Student: A histidine sits amid leucine and methionine side chains on a helical face of 5-keto-D-gluconate 5-reductase from Pseudomonas. What does a binder need to fit around it?

The target is: MSDLMQPFSMAGKTVLVADATTRLGAHFARLISLAGARVALGAQRPAQLEQLEADLRWEGGEVLIVSLDSARRPSVEAALEAIEERFGSVDVLINNSAEREHMALNNHLVHCTSLYMIKAERGGSIVNIEPPPRPISEPNPCLRSNSSLIRMSRAMAQSLTPHRIRVNVIAAGRGKDAGLQELNGPLLLLASGAGASVTGAVLHIDNHAT

The starting minibinder, 67 residues long, is: MSREDRRAKRLFEKLSGMVDRAIRTGNYDLMPQIIFRAAKGGFETKNPELKERFYALYDRALAAMMD

In silico complex, binder last:
């Protein structure tokens, strides 16, 4: 029984959560920390992360706050350098910065992180979070199947396979409950060694209210 | 010019031509791959002028795809 759960362990892994100020990012940070990871908490305004950092440290976690503006390549590079100094190279990127309206701004983070992973020669995992469409601006919630983030993720998955870097997408559904727990299994699968054979996937998670 | 610089310049010219064709034709199917290759060129190239050219190409291609 204990050996069955070992592939889902995050022990020994360094994880960057791109925007830990959101409910989703904070949830992912807590989950990954509980699974044993060293966690870097990213935000444009790092002071907003001080309570989350304190909570994680109280629970015995290893945590670092980094100032991170995903739209600015020098900010991304500085954050990655700070993480490398404290924890070593990033093994997993949880990219929830796509919750912002400017998808182009998120590509600096993903591209820079992948190149740092290549340099480190340790492989890696990139999990891009496709947020649910905004209710007013999206008449059909299923239209996300070929978004810009999904297209970029699939292309990068192909390009990064020789470097043992996986790239996958979690597309969160529009449920009445903010059922964050329904994302736990998918996130751990894609971020951990349990997902070692999974790349280029898009996991559509239906957050059913019923 | 070093051997590395000549290889990087050839890659830049190839990618730049691919971006120009994509914009001209409106066919962006390969743009995600081109954008990543431009980012990689900027990251790996040591010559500062070429590095800046790769990053400028990256920014231009990304902006065109998101329009």
């Amino acid at each position: 029984m204990s050996d069955l759960m070992q592939p889902f362990s995050m022990a020994g892994k360094t994880v960057l959560v791109a925007d830990a100020t959101t409910r989703l990012g904070a949830h992912f940070a807590r989950l990954i920390s509980l699974a044993g990871a060293r966690v870097a908490l990213g935000a444009q305004r790092p002071a907003q992360l001080e309570q989350l950092e304190a909570d994680l440290r109280w629970e015995g976690g290893e945590v670092l706050i980094v100032s991170l503006d995903s739209a600015r390549r020098p900010s991304v590079e500085a954050a990655l350098e700070a993480i490398e100094e404290r924890f070593g190279s990033v093994d997993v990127l949880i990219n929830n910065s796509a919750e912002r309206e400017h998808m182009a701004l998120n590509n600096h983070l993903v591209h820079c992180t992948s190149l740092y992973m290549i340099k480190a020669e340790r492989g890696g995992s990139i999990v891009n979070i496709e947020p649910p469409p905004r209710p007013i601006s999206e008449p059909n919630p299923c239209l996300r199947s070929n978004s810009s983030l999904i297209r970029m993720s699939r292309a990068m998955a192909q390009s990064l396979t020789p470097h043992r870097i996986r790239v996958n997408v979690i597309a969160a559904g529009r449920g009445k409950d903010a059922g964050l727990q329904e994302l736990n299994g998918p996130l751990l699968l894609l971020a951990s060694g349990a997902g070692a054979s999974v790349t280029g996937a898009v996991l559509h998670i239906d957050n059913h209210a019923t | 010019m070093s051997r590395e610089d000549r290889r990087a310049k050839r890659l830049f010219e190839k990618l730049s031509g691919m971006v120009d064709r994509a914009i001209r034709t409106g066919n962006y199917d390969l743009m995600p791959q081109i954008i990543f290759r431009a980012a990689k060129g900027g990251f790996e190239t040591k010559n500062p002028e070429l590095k800046e050219r790769f990053y400028a190409l990256y920014d231009r291609a990304l902006a065109a795809m998101m329009d």

Tutor: All structures here are predicted, and each edit's effect is inferred from the modelled interface rather than measured. That histidine is target H111. Binder F36 and A39, on helix 2, lie against it, as does Y58 on helix 3.

Student: What does the binder edit Q33->H do? On helix 2, Q33 rests against target A155.

Tutor: It is predicted to boost binding, and this becomes the working design. H33 keeps A155 and adds packing and a hydrogen bond with target Q158. That polar link probably explains the gain, even though binder L62 loses its packing against target A104 and N107.

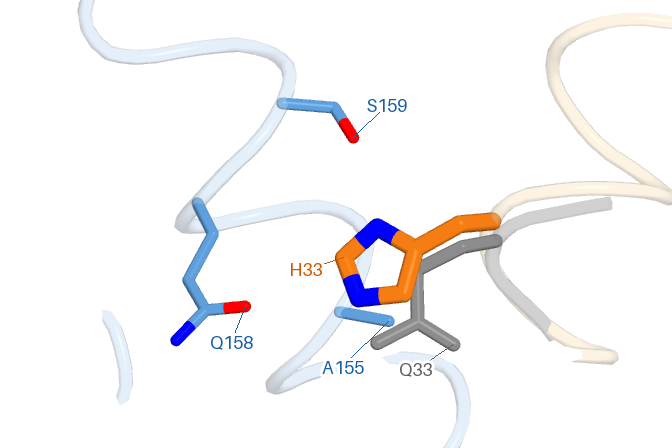
Q33->H, with the old side chain gray, the new one orange, and target A155, Q158 and S159 blue. Here and below, any dashes link polar atoms that lie close in one sampled model; the discussion ignores those that don't recur across predictions.

Student: Further along helix 2, K40 lies against target L115. What about K40->Y?

Tutor: That design is predicted to bind far worse, so K40 stays. It has no reliable placement on the target, which leaves no contacts to explain the loss.

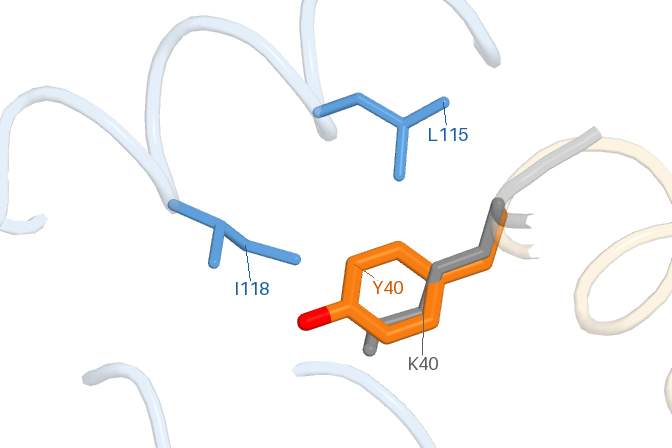
K40->Y beside target L115 and I118.

Student: And K40->V, facing the same leucine?

Tutor: It too is predicted to be strongly deleterious. V40 still touches L115, while binder F36 loses target M156. A short, branched valine favors helices less than lysine does and may shift how helix 2 sits.

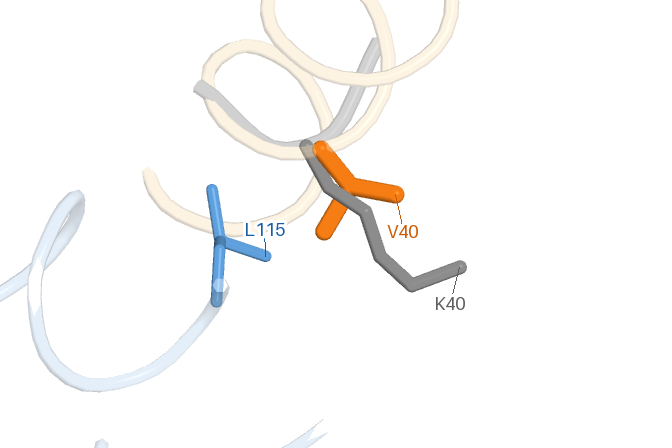
K40->V beside target L115.

Student: On helix 3, Y58 lies against target H108 and H111 and hydrogen-bonds to H111, while D59 only grazes H108. How do Y58->R and D59->S fare?

Tutor: Together they are predicted to diminish binding, and neither is kept. R58 hydrogen-bonds to H111 and the backbone of target N107, but the ring's packing is gone, and S59 makes no lasting contact. Hydrogen bonds may not substitute for an aromatic face against the histidines, though either edit could be responsible.

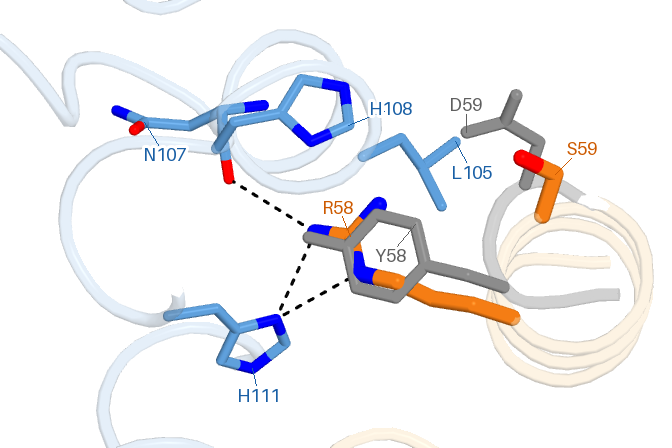
Y58->R and D59->S with target L105, N107, H108 and H111.

Student: Suppose that same pair by the histidines gets Y58->I and D59->G.

Tutor: Predicted binding is far worse, and the model finds no convincing way to dock the design. Isoleucine has neither ring nor hydroxyl, and glycine tends to destabilize helices, so both may contribute.

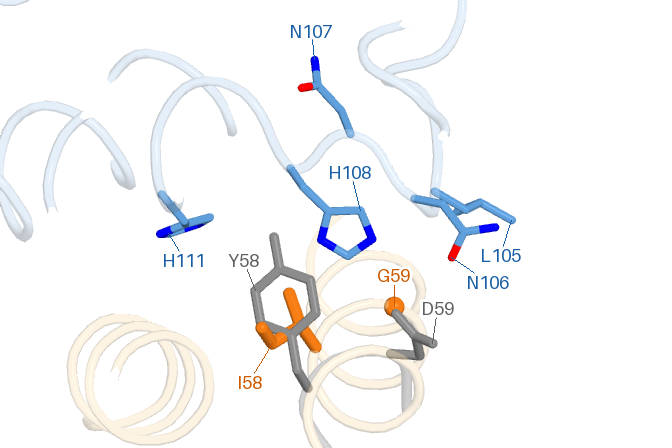
Y58->I and D59->G with target L105, N106, N107, H108 and H111.

Student: Binder F36 nestles among target H111, L115, M156, S159 and L160. L62, on helix 3, now just brushes target L105 and M152. What follows from F36->S with L62->V?

Tutor: The pair is predicted to diminish binding sharply, and the bound arrangement becomes uncertain. A small polar serine would leave a largely hydrophobic hollow unfilled. That seems the likelier cause, but the valine's share cannot be separated.

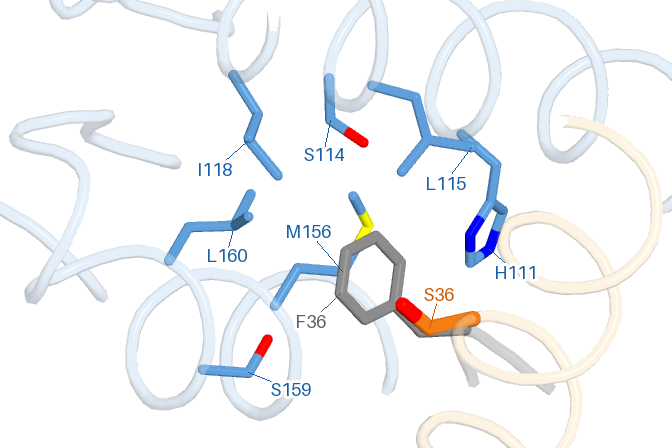
F36->S among target H111, S114, L115, I118, M156, S159 and L160.

Student: What about K40->Y together with M65->F? K40 touches target L115, and M65, late in helix 3, touches target M152.

Tutor: This design is predicted to bind better, and both edits enter the working design. Y40 keeps L115, while F65 spreads over target S148, R151 and M152. Elsewhere, binder F43 gains target K119 and F36 loses M156. Since K40->Y alone is predicted to be so damaging, M65->F accounts for the turnaround, probably because its ring covers more of the target helix.

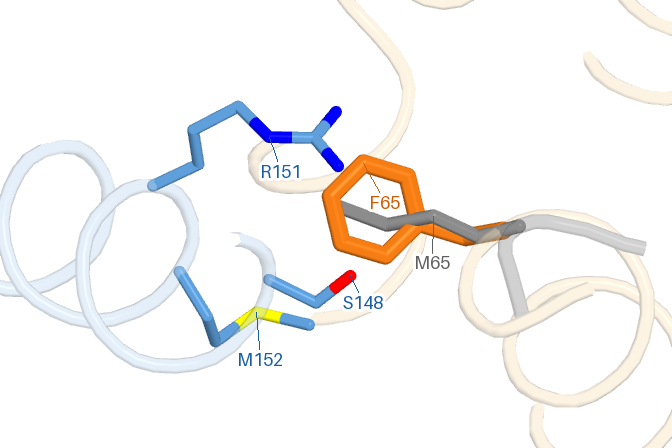
M65->F with target S148, R151 and M152.

Student: In this working design, binder L62 leans on target N107. What does L62->S do?

Tutor: It is predicted to be neutral, and L62 is retained. S62 has no persistent partner, while binder F36 regains target M156 and H33 loses its packing against target Q158. The leucine's contact apparently matters little.

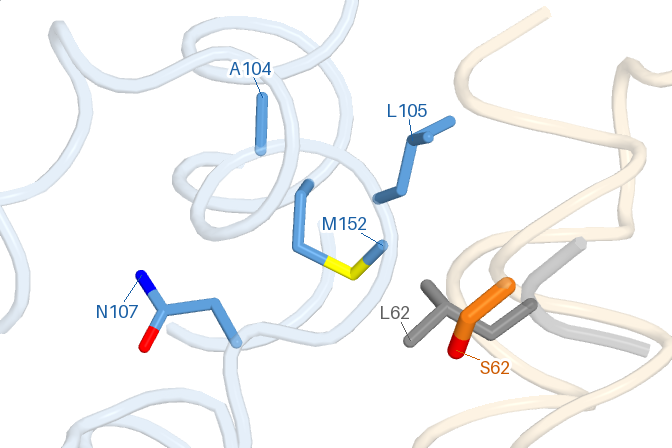
L62->S with target A104, L105, N107 and M152.

Student: At the end of helix 3, M66 touches target S148. And M66->E?

Tutor: Predicted binding is about the same, so M66 stays. E66 lies against target M103 and A104 and hydrogen-bonds to their backbone. The cost of drawing a charged group out of water may cancel what those contacts offer.

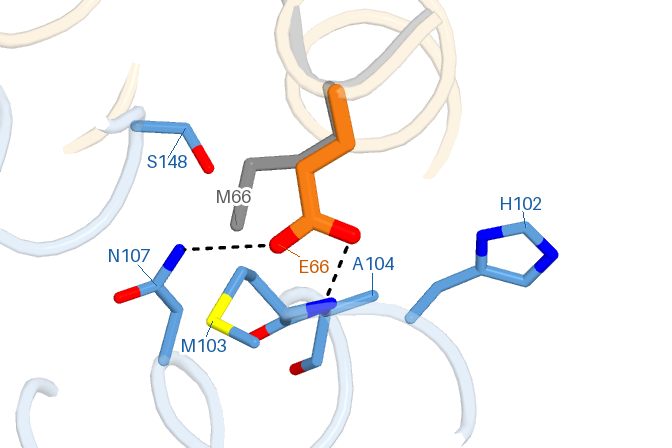
M66->E with target H102, M103, A104, N107 and S148.

Student: Y55, on helix 3, rests against target R73, while D67 in the binder's tail has no regular partner. How about Y55->Q with D67->A?

Tutor: That design is predicted to bind far worse and is set aside. Q55 still touches R73, A67 stays free, and binder H33 loses its packing against target Q158. The contacts hardly explain so large a drop. An aromatic ring may suit arginine's flat charged group better than an amide does, or the tail's charge may matter.

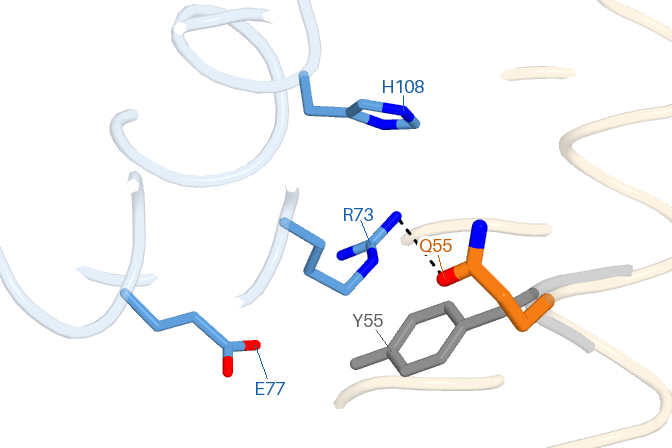
Y55->Q with target R73, E77 and H108.

Student: Take F36->W with F65->H. F36 currently touches target H111, L115, S159 and L160, and F65 covers S148, R151 and M152.

Tutor: The combination is predicted to be strongly deleterious, with no trustworthy bound structure. Tryptophan may be too bulky for the hollow, and histidine may be too polar beside M152. Either could be at fault.

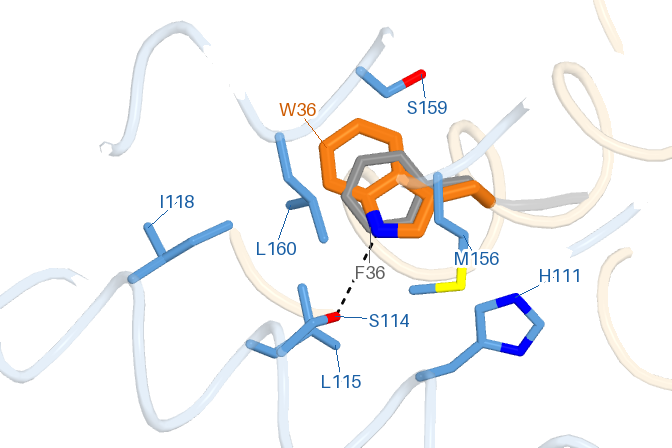
F36->W among target H111, S114, L115, I118, M156, S159 and L160.

Student: On helix 2, I35 touches target M152 and A39 touches H111. What happens with I35->L and A39->L?

Tutor: They are predicted to diminish binding greatly, and the binder's position cannot be settled. Alanine lets a helix approach closely, so leucine at 39 plausibly crowds H111, although the altered branching at 35 could also count.

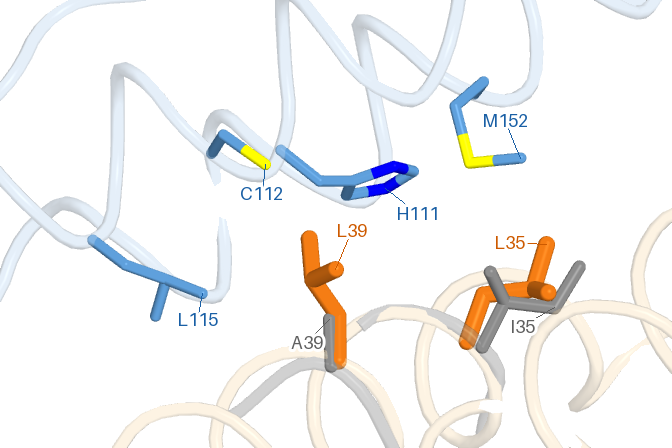
A39->L and I35->L laid onto the earlier design's pose, with target H111, C112, L115 and M152.

Student: Binder Y40 lies against target L115, and M66 against S148. What of Y40->R with M66->F?

Tutor: The pair is predicted to be beneficial, and both join the working design. R40 keeps L115, and F66 reaches target A104 and N107 as well as S148. Binder F36 regains M156, and Y58 gains a hydrogen bond to the backbone of target H108. The new ring may bridge neighboring target helices while arginine's long stem packs like lysine's, but neither edit can claim the gain alone.

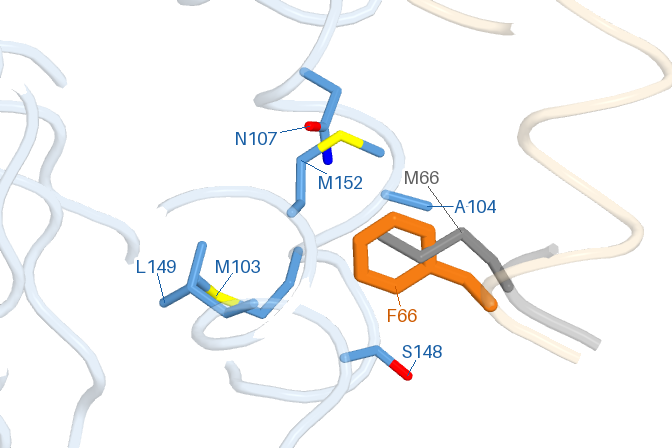
M66->F with target M103, A104, N107, S148, L149 and M152.

Student: So F65 covers target S148, R151 and M152, and F66 covers A104, N107 and S148. What do F65->M and F66->M do?

Tutor: The design is predicted to bind worse, so both rings stay. M65 touches only M152, and M66 only S148. The shrunken footprint suggests that broad, rigid side chains suit this patch better than flexible ones.

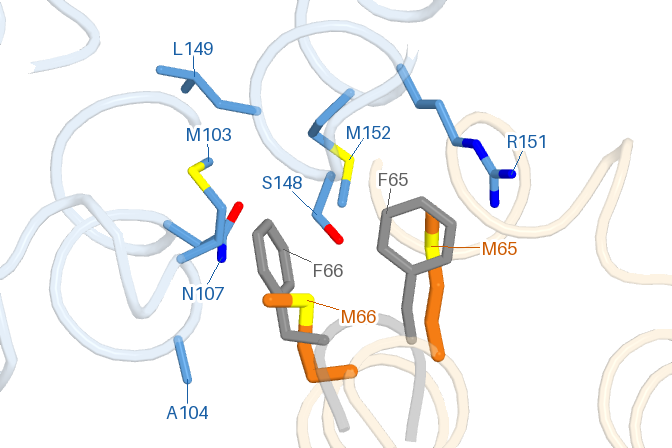
F65->M and F66->M with target M103, A104, N107, S148, L149, R151 and M152.

Student: E44, on helix 2, has no stable target contact, and Y55 rests against target R73. How do E44->D and Y55->H fare?

Tutor: They are predicted to be neutral, and the working design is unchanged. D44 remains unengaged, while H55 both lies against R73 and hydrogen-bonds to it. Set beside the glutamine design, this hints that a ring is useful at 55, though both designs carry another edit.

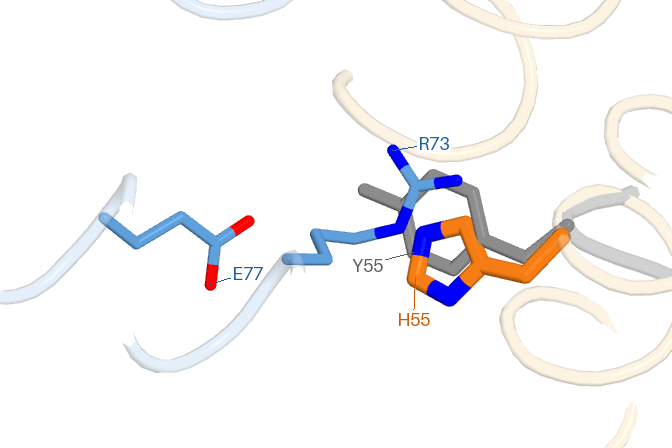
Y55->H with target R73 and E77.

Student: Which design is best overall?

Tutor: The one carrying Q33->H, K40->R, M65->F and M66->F. It is predicted to bind far better than the start, and its interface is modelled with confidence.

Its sequence is: MSREDRRAKRLFEKLSGMVDRAIRTGNYDLMPHIIFRAARGGFETKNPELKERFYALYDRALAAFFD

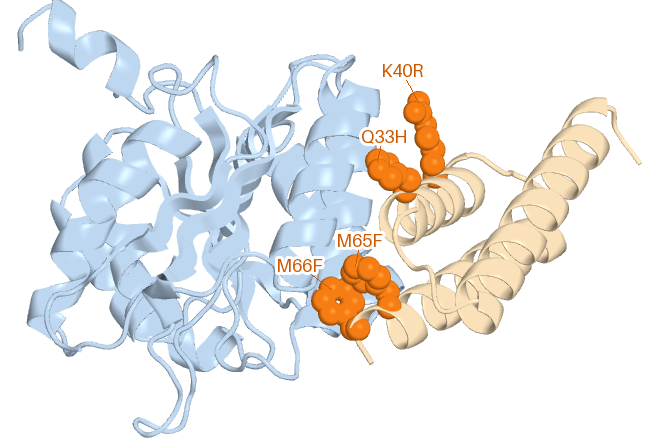
The final complex, with the target pale blue, the binder pale orange, and side chains that differ from the start as orange spheres.

Student: What does this target want from a binder, then?

Tutor: On helix 2, the predictions favor phenylalanine at 36, in the hollow lined by target H111, L115, M156, S159 and L160, with a small alanine at 39 beside H111. Binder P32 and I35 cover target M152, F43 meets L115 and Y116, and histidine at 33 hydrogen-bonds to Q158. Position 40 suits a long lysine or arginine over L115, and tyrosine is tolerated there only in designs that have F65.

On helix 3, they favor tyrosine at 58 against target H108 and H111, a ring at 55 against R73, and phenylalanines at 65 and 66 around S148. Position 62 tolerates serine.

They disfavor valine at 40. Judging from paired edits, they also argue against shrinking or enlarging F36, adding bulk at 39, removing the rings at 55 and 58, and putting glycine within helix 3. Extra hydrogen bonds alone, as with glutamate at 66, do not guarantee better predicted binding.